Reshaping a minibinder against a bacterial NIPSNAP protein

The starting design was a 67-residue minibinder that rested two helices and its C-terminal tail against a bacterial NIPSNAP domain-containing protein.

Target sequence: MSIVELRQYTLHPGARETLIELFEREFVTGQQDAGITVGGRFRDLDDPDRFVWLRAFPDLTHRRRALEAFYTGPVWRAHREAANATMLDSDDVLLLRGPGYPLPPDAREVGATICVPPDAGAFDAYADRHLNRGHALHRTEHAVNDFPRLPVRTGLDARVWFGPAEPPPWPVLQHLRLEPVRTG

Starting binder: DDFVDELLSELDDFDLDDDDDEDFFFNFRELFRRILRRLRRLGNRDLLRRLYDRYWRFRRRFGFDFI

Here is the predicted structure of the unmutated complex.
Amino acid sequence: MSIVELRQYTLHPGARETLIELFEREFVTGQQDAGITVGGRFRDLDDPDRFVWLRAFPDLTHRRRALEAFYTGPVWRAHREAANATMLDSDDVLLLRGPGYPLPPDAREVGATICVPPDAGAFDAYADRHLNRGHALHRTEHAVNDFPRLPVRTGLDARVWFGPAEPPPWPVLQHLRLEPVRTG
Amino acid sequence: DDFVDELLSELDDFDLDDDDDEDFFFNFRELFRRILRRLRRLGNRDLLRRLYDRYWRFRRRFGFDFI
């Protein structure tokens, strides 16, 4: 069980591929060098301006230290202006507790579901029945964000999972159809 | 349009100089995100560009340009 960020960037029209190229070239390894586990990176198939990705940390203390190291380090300093030039909104961030989700090696599409269930007990029953095939279930980490220069969404008690499942009996907050970014 | 111009002017004058300003800045970011999403849906490219430029300068000025 790790601390996980699910991050959804909205880019200027036409700028998503510019950000992805920069991200894959510099920010994946730059973050890894700072002790961050960089997980999946995805294009949103339903919104051509959205890029979705995850990163993970062993706990909140490691998160704060690793974020400090990366954002004061040479990779971020060298590329911060180019990255920000592509960006409209980088603040759609869920702070979660869960297993993380790696870049899938073979899938051409993966679904991600974000749900704020009306009843935690009803959700647990649904999850036991239907989220049992490697769905990588995450839930909101409610601790105060100790790195406030990177804001996270608050006021949600969310559940996040990956892969197909029977829909829950209540509306979900968001469903994402994601195309993994190819490495190489 | 007059509302967006007034909002952008207030951002230029804003000063973060104690811990209470972090909570204000966080809430102000939520407002900006709503405005940006609305302008994007409406296709108002001039206002979107103006709002983004001021928001980017605001974030850079106060060290909140991390992504």

The binder's second helix faced an acidic target loop, with R29 pairing with target D91 and R33 with target D89 and D92. Binder L36, L48 and Y52 gathered around target L88. In the tail, F66 lay among target Y71, W76, F147, R149 and L150. All structures and outcomes described here were predicted by computation, and none was checked in the laboratory. Each design was compared with the parent, the best design up to that point.

The swaps R33A+R40M+F64G+I67L ranked lower than the starting design. No reliable pose emerged, so the new contacts were unknown. Removing the salt bridges from R33 to the acidic loop and from R40 to target D47 and D49 may have contributed.

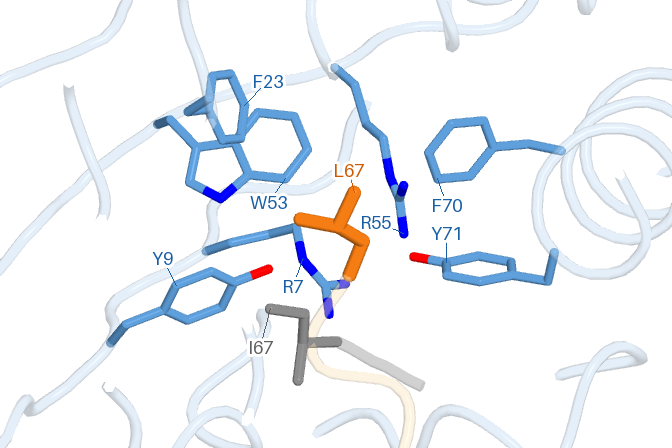
I67L near target R7, Y9 and Y71, with the old side chain gray, the new one orange and target residues blue. Here and below, any dashes link polar atoms that lie close in one sampled model; a bond that most other predictions lack is treated as absent in the text.

With F32Y+R37D+W56R+I67S, predicted affinity rose sharply, and this design became the parent. Y32 reached target L88 and D89, hydrogen-bonding to the L88 backbone, where phenylalanine had made no lasting contact. S67 gave up much of the isoleucine's packing but hydrogen-bonded to target N84, which binder position 56 no longer touched. D37 only grazed target R50. The new polar contacts plausibly helped, though no swap was tested alone.

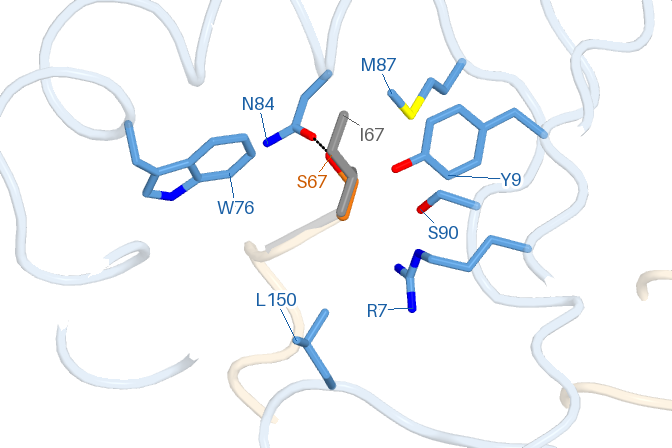
I67S among target Y9, W76, N84 and M87.

R33E+L36M+F64M ranked far lower, and the binder shifted on the target. E33 lost the salt bridges to target D89 and D92, M36 left target T10 and L88, and M64 kept target R149 but lost P151. Placing a carboxylate against an acidic loop probably caused repulsion.

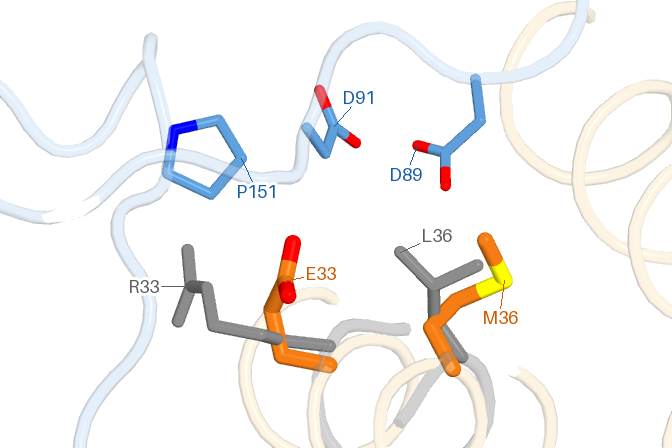
R33E and L36M near target D89, D91 and P151, with the old binder laid onto the new pose.

Predicted affinity fell with R29K+E30Q+R59N+F64Y. Although K29 formed a salt bridge with target D91, the neutral Q30 and N59 gave up bridges to target R153 and D91, respectively. Y64 also lost contact with target P151. The new ion pair apparently could not cover these losses.

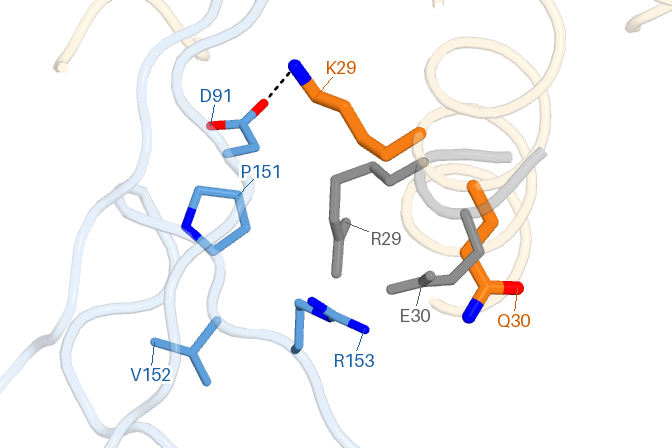
R29K and E30Q beside target D91, P151 and R153.

The pair D37M+D65W ranked far lower. M37 made no lasting contact. W65 lay against target Y71, F147 and R149, but the aspartate's salt bridge to target R80 and its backbone hydrogen bond to target N84 disappeared. This suggested that polar anchoring served the tail better than extra aromatic surface.

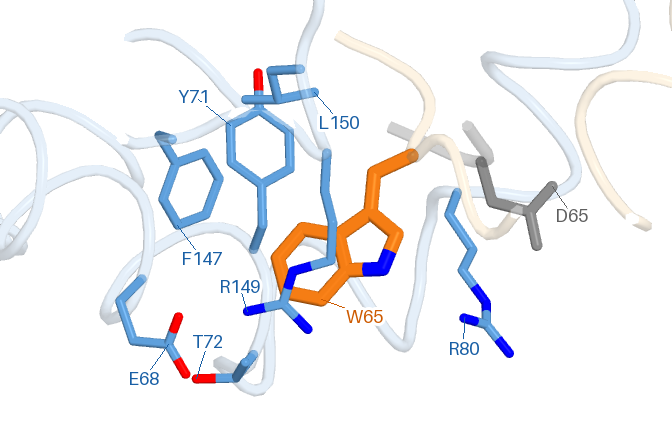
D65W with target Y71, R80, F147 and R149.

R29Y+F66Y left the ranking about level, and the parent was kept. Y29 hydrogen-bonded to the backbone of target D91 and R153, while Y66 retained its pocket and added a hydrogen bond to target R149. Losses elsewhere may have offset these gains: binder E30 no longer paired with target R153, and Y32 let go of target L88.

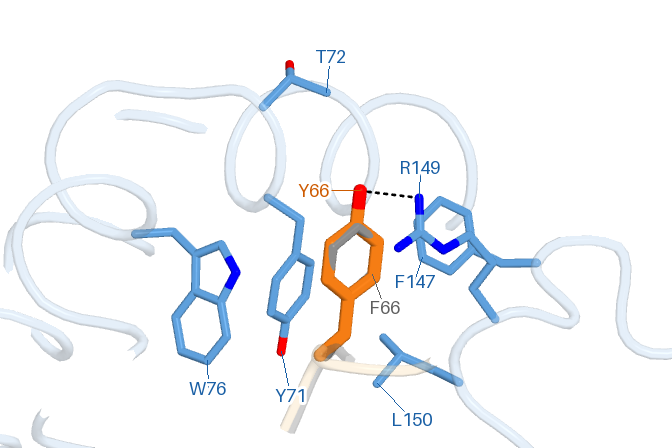
F66Y among target Y71, W76, F147 and R149.

F3E+D17E+R29Y ranked higher and was carried forward. Y29 again bonded to the target backbone and extended the arginine's packing on target D91 and P151 to V152 and R153, a suitable setting for a flat ring with a polar tip. Neither E3 nor E17 made steady contact with the target, so the contacts did not explain why this design fared better than the previous one.

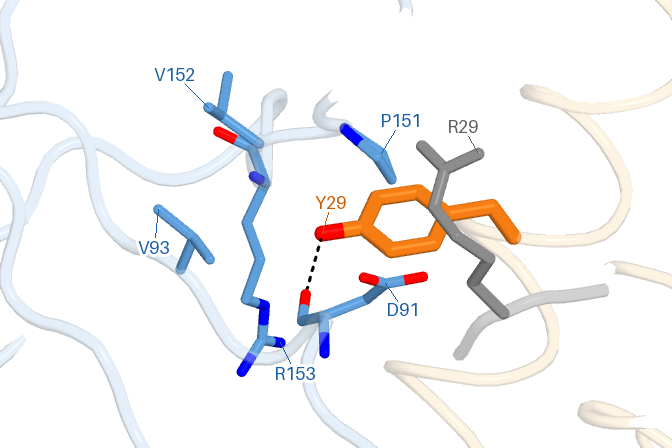
R29Y beside target D91, P151, V152 and R153.

R33M+L36V raised predicted affinity and gave the next parent. M33 stayed against target D92 and R153 while surrendering the salt bridge to target D89 and the hydrogen bond to the D91 backbone. Methionine may have preserved useful packing without putting a positive charge beside target R153. V36 lacked steady contact, but the leucine had by then only brushed target D89.

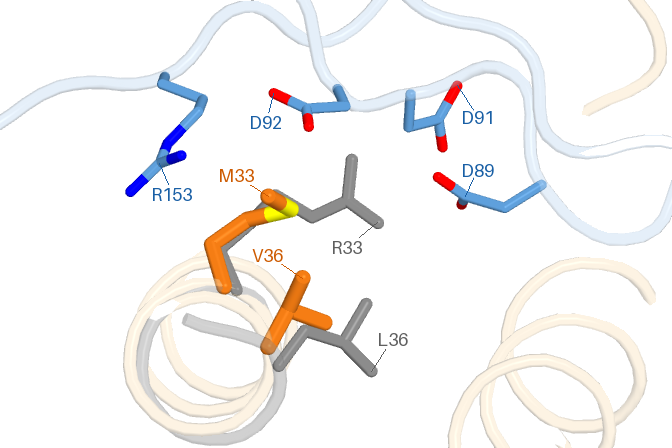
R33M and L36V near target D89, D92 and R153.

The design with L8F+F26L+Y55F ranked lower. L26 lost the ring's contacts with target P148 and P151, and F55 still touched target D91 but had no hydroxyl to bond with it. Position 8 stayed out of the interface. Aromatic rings stack well on prolines, and tyrosine donates readily to carboxylates, so either loss could have mattered.

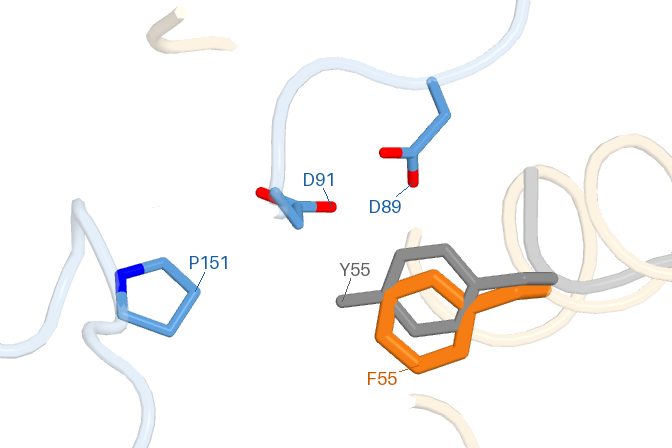
Y55F with target D89, D91 and P151.

R40K+F64Y+S67F lowered predicted affinity. K40 kept the salt bridge to target D92 but no longer reached target Q174, and Y64 again lost target P151. F67 packed more widely, reaching target Y9, W76 and A83, yet the hydrogen bonds from binder positions 65 and 67 to target N84 vanished. Bulk seemed a poor exchange for those bonds.

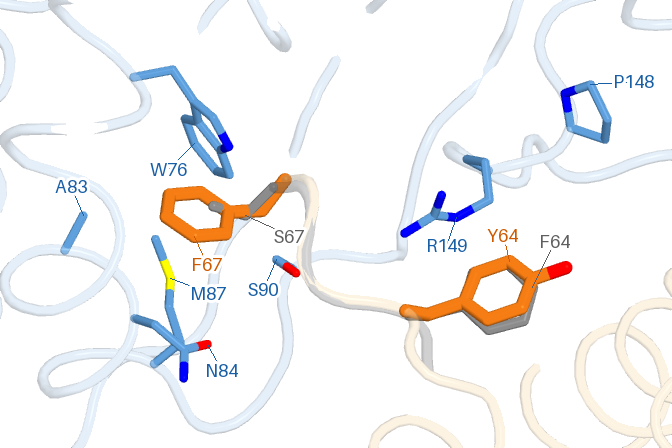
S67F and F64Y near target W76, N84, M87 and R149.

E22A+Y32N+D37W+G63W ranked below the parent. The shorter N32 lost the hydrogen bond and packing with target D89. W37 gained contacts with target D92 and I114, but sacrificed the salt bridge that D37 now made with target R153. Neither A22 nor W63 engaged the target, and binder F26 left the target prolines, so several explanations remained open.

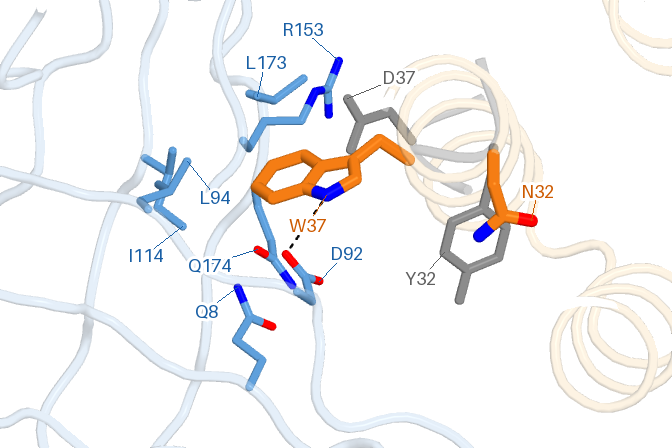
D37W and Y32N with target D92, I114, R153 and L173.

Predicted affinity fell steeply with Y32P+R56H+F66L. P32 lost target D89, and binder Y29 came away from target D91. H56 bonded to the backbone of target L88 instead of M87, while L66 touched the same residues as phenylalanine. Proline lacks the amide hydrogen that a helix needs, so distortion of the second helix was a plausible cause.

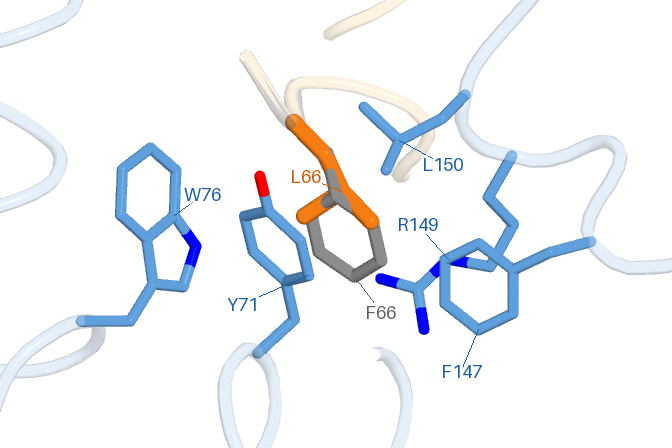
F66L among target Y71, W76, F147 and L150.

N27D+R49L+F66Y made little difference to the ranking and was not kept. L49 lost its salt bridge to target D49, but binder R45 took up that partner, perhaps compensating. D27 stayed off the interface, and Y66 again hydrogen-bonded to target R149 without evident benefit.

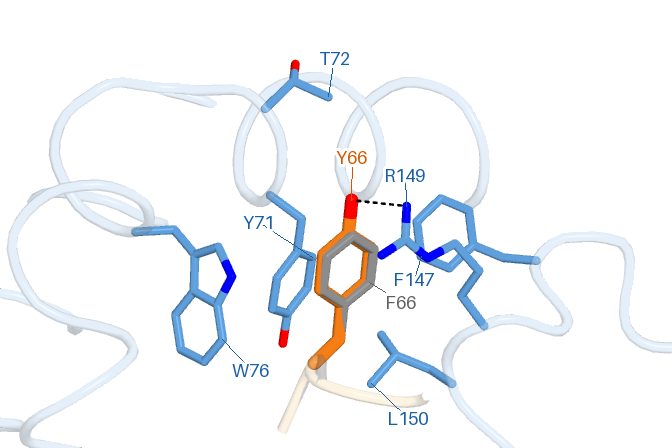
F66Y beside target Y71, T72, W76 and R149.

F25L+M33L+D37S ranked far below the parent. L25 lost target P151, the branched L33 only skimmed target D92 and R153, and S37 lost both the R153 salt bridge and packing on target L173. Binder F26 and Y29 also shed contacts, suggesting that the second helix had loosened along its length.

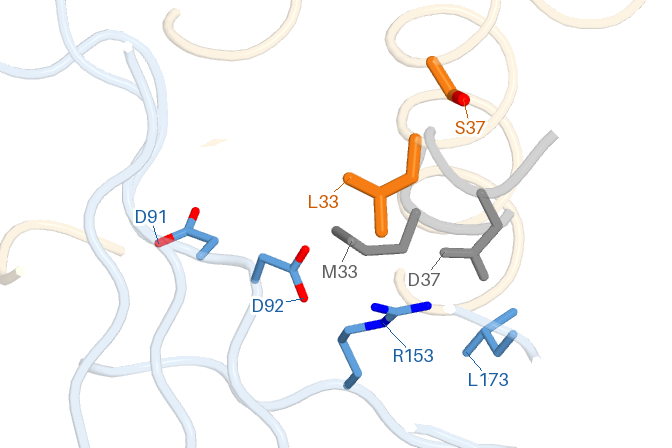
M33L and D37S near target D92, R153 and L173.

Predicted affinity held roughly steady with Y29F+R41A+F64H+F66Y, so the parent stayed. F29 kept the tyrosine's packing without its hydrogen bonds, hinting that the ring mattered more than the hydroxyl. A41 lost only a glancing contact with target L173, and H64 touched the target lightly. Y66 added its bond to target R149, which could have masked a small loss.

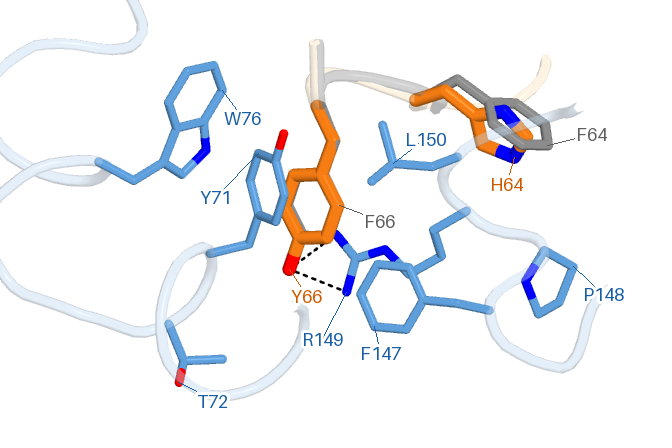
F66Y and F64H with target Y71, W76, P148 and R149.

Y29R+R59W ranked far lower. R29 merely brushed target P151, giving up the ring's broad packing and its bonds to the target backbone. W59 lost the salt bridge to target D91, and binder F25 and F26 came off target P151. Both swaps withdrew partners from target D91, which may explain the size of the fall.

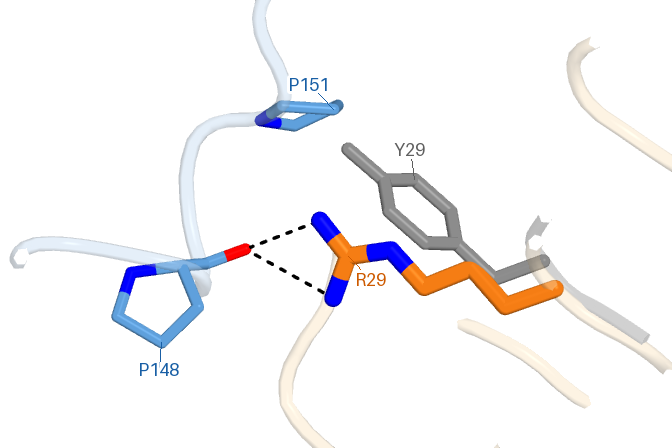
Y29R near target P148 and P151, with the old binder laid onto the new pose.

The best design overall was therefore the parent produced by R33M+L36V. It carried F3E+D17E+R29Y+F32Y+R33M+L36V+R37D+W56R+I67S, ranked far higher than the start and had a confidently predicted interface.

Final binder: DDEVDELLSELDDFDLEDDDDEDFFFNFYELYMRIVDRLRRLGNRDLLRRLYDRYRRFRRRFGFDFS

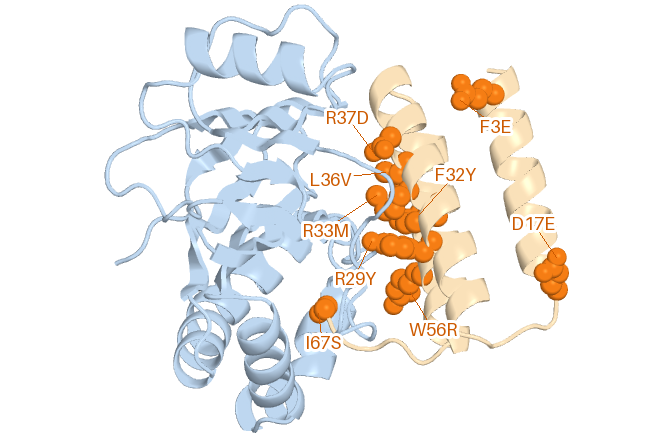
The whole final complex, with the target pale blue, the binder pale orange and side chains that differ from the start as orange spheres.

Because swaps came in groups, the preferences at single positions remained inferences. The predictions favored aromatic rings at binder positions 25, 26, 29 and 64 around target P151. Along the acidic loop, they favored binder Y32 and Y55 as hydrogen-bond donors to target D89 and D91, with binder R59 and R40 as counter-charges for target D91 and D92. Beside target R153, they favored a flexible, neutral methionine at 33 and an aspartate at 37. The tail fared best with aspartate at 65 facing target R80, phenylalanine or tyrosine at 66 in the aromatic pocket, and a small polar serine at 67 next to target N84. The predictions argued against an acid at 33, proline within the second helix, leucine in place of the rings at 25 and 26, and bulky aromatics that displaced polar contacts at 37, 59, 65 or 67.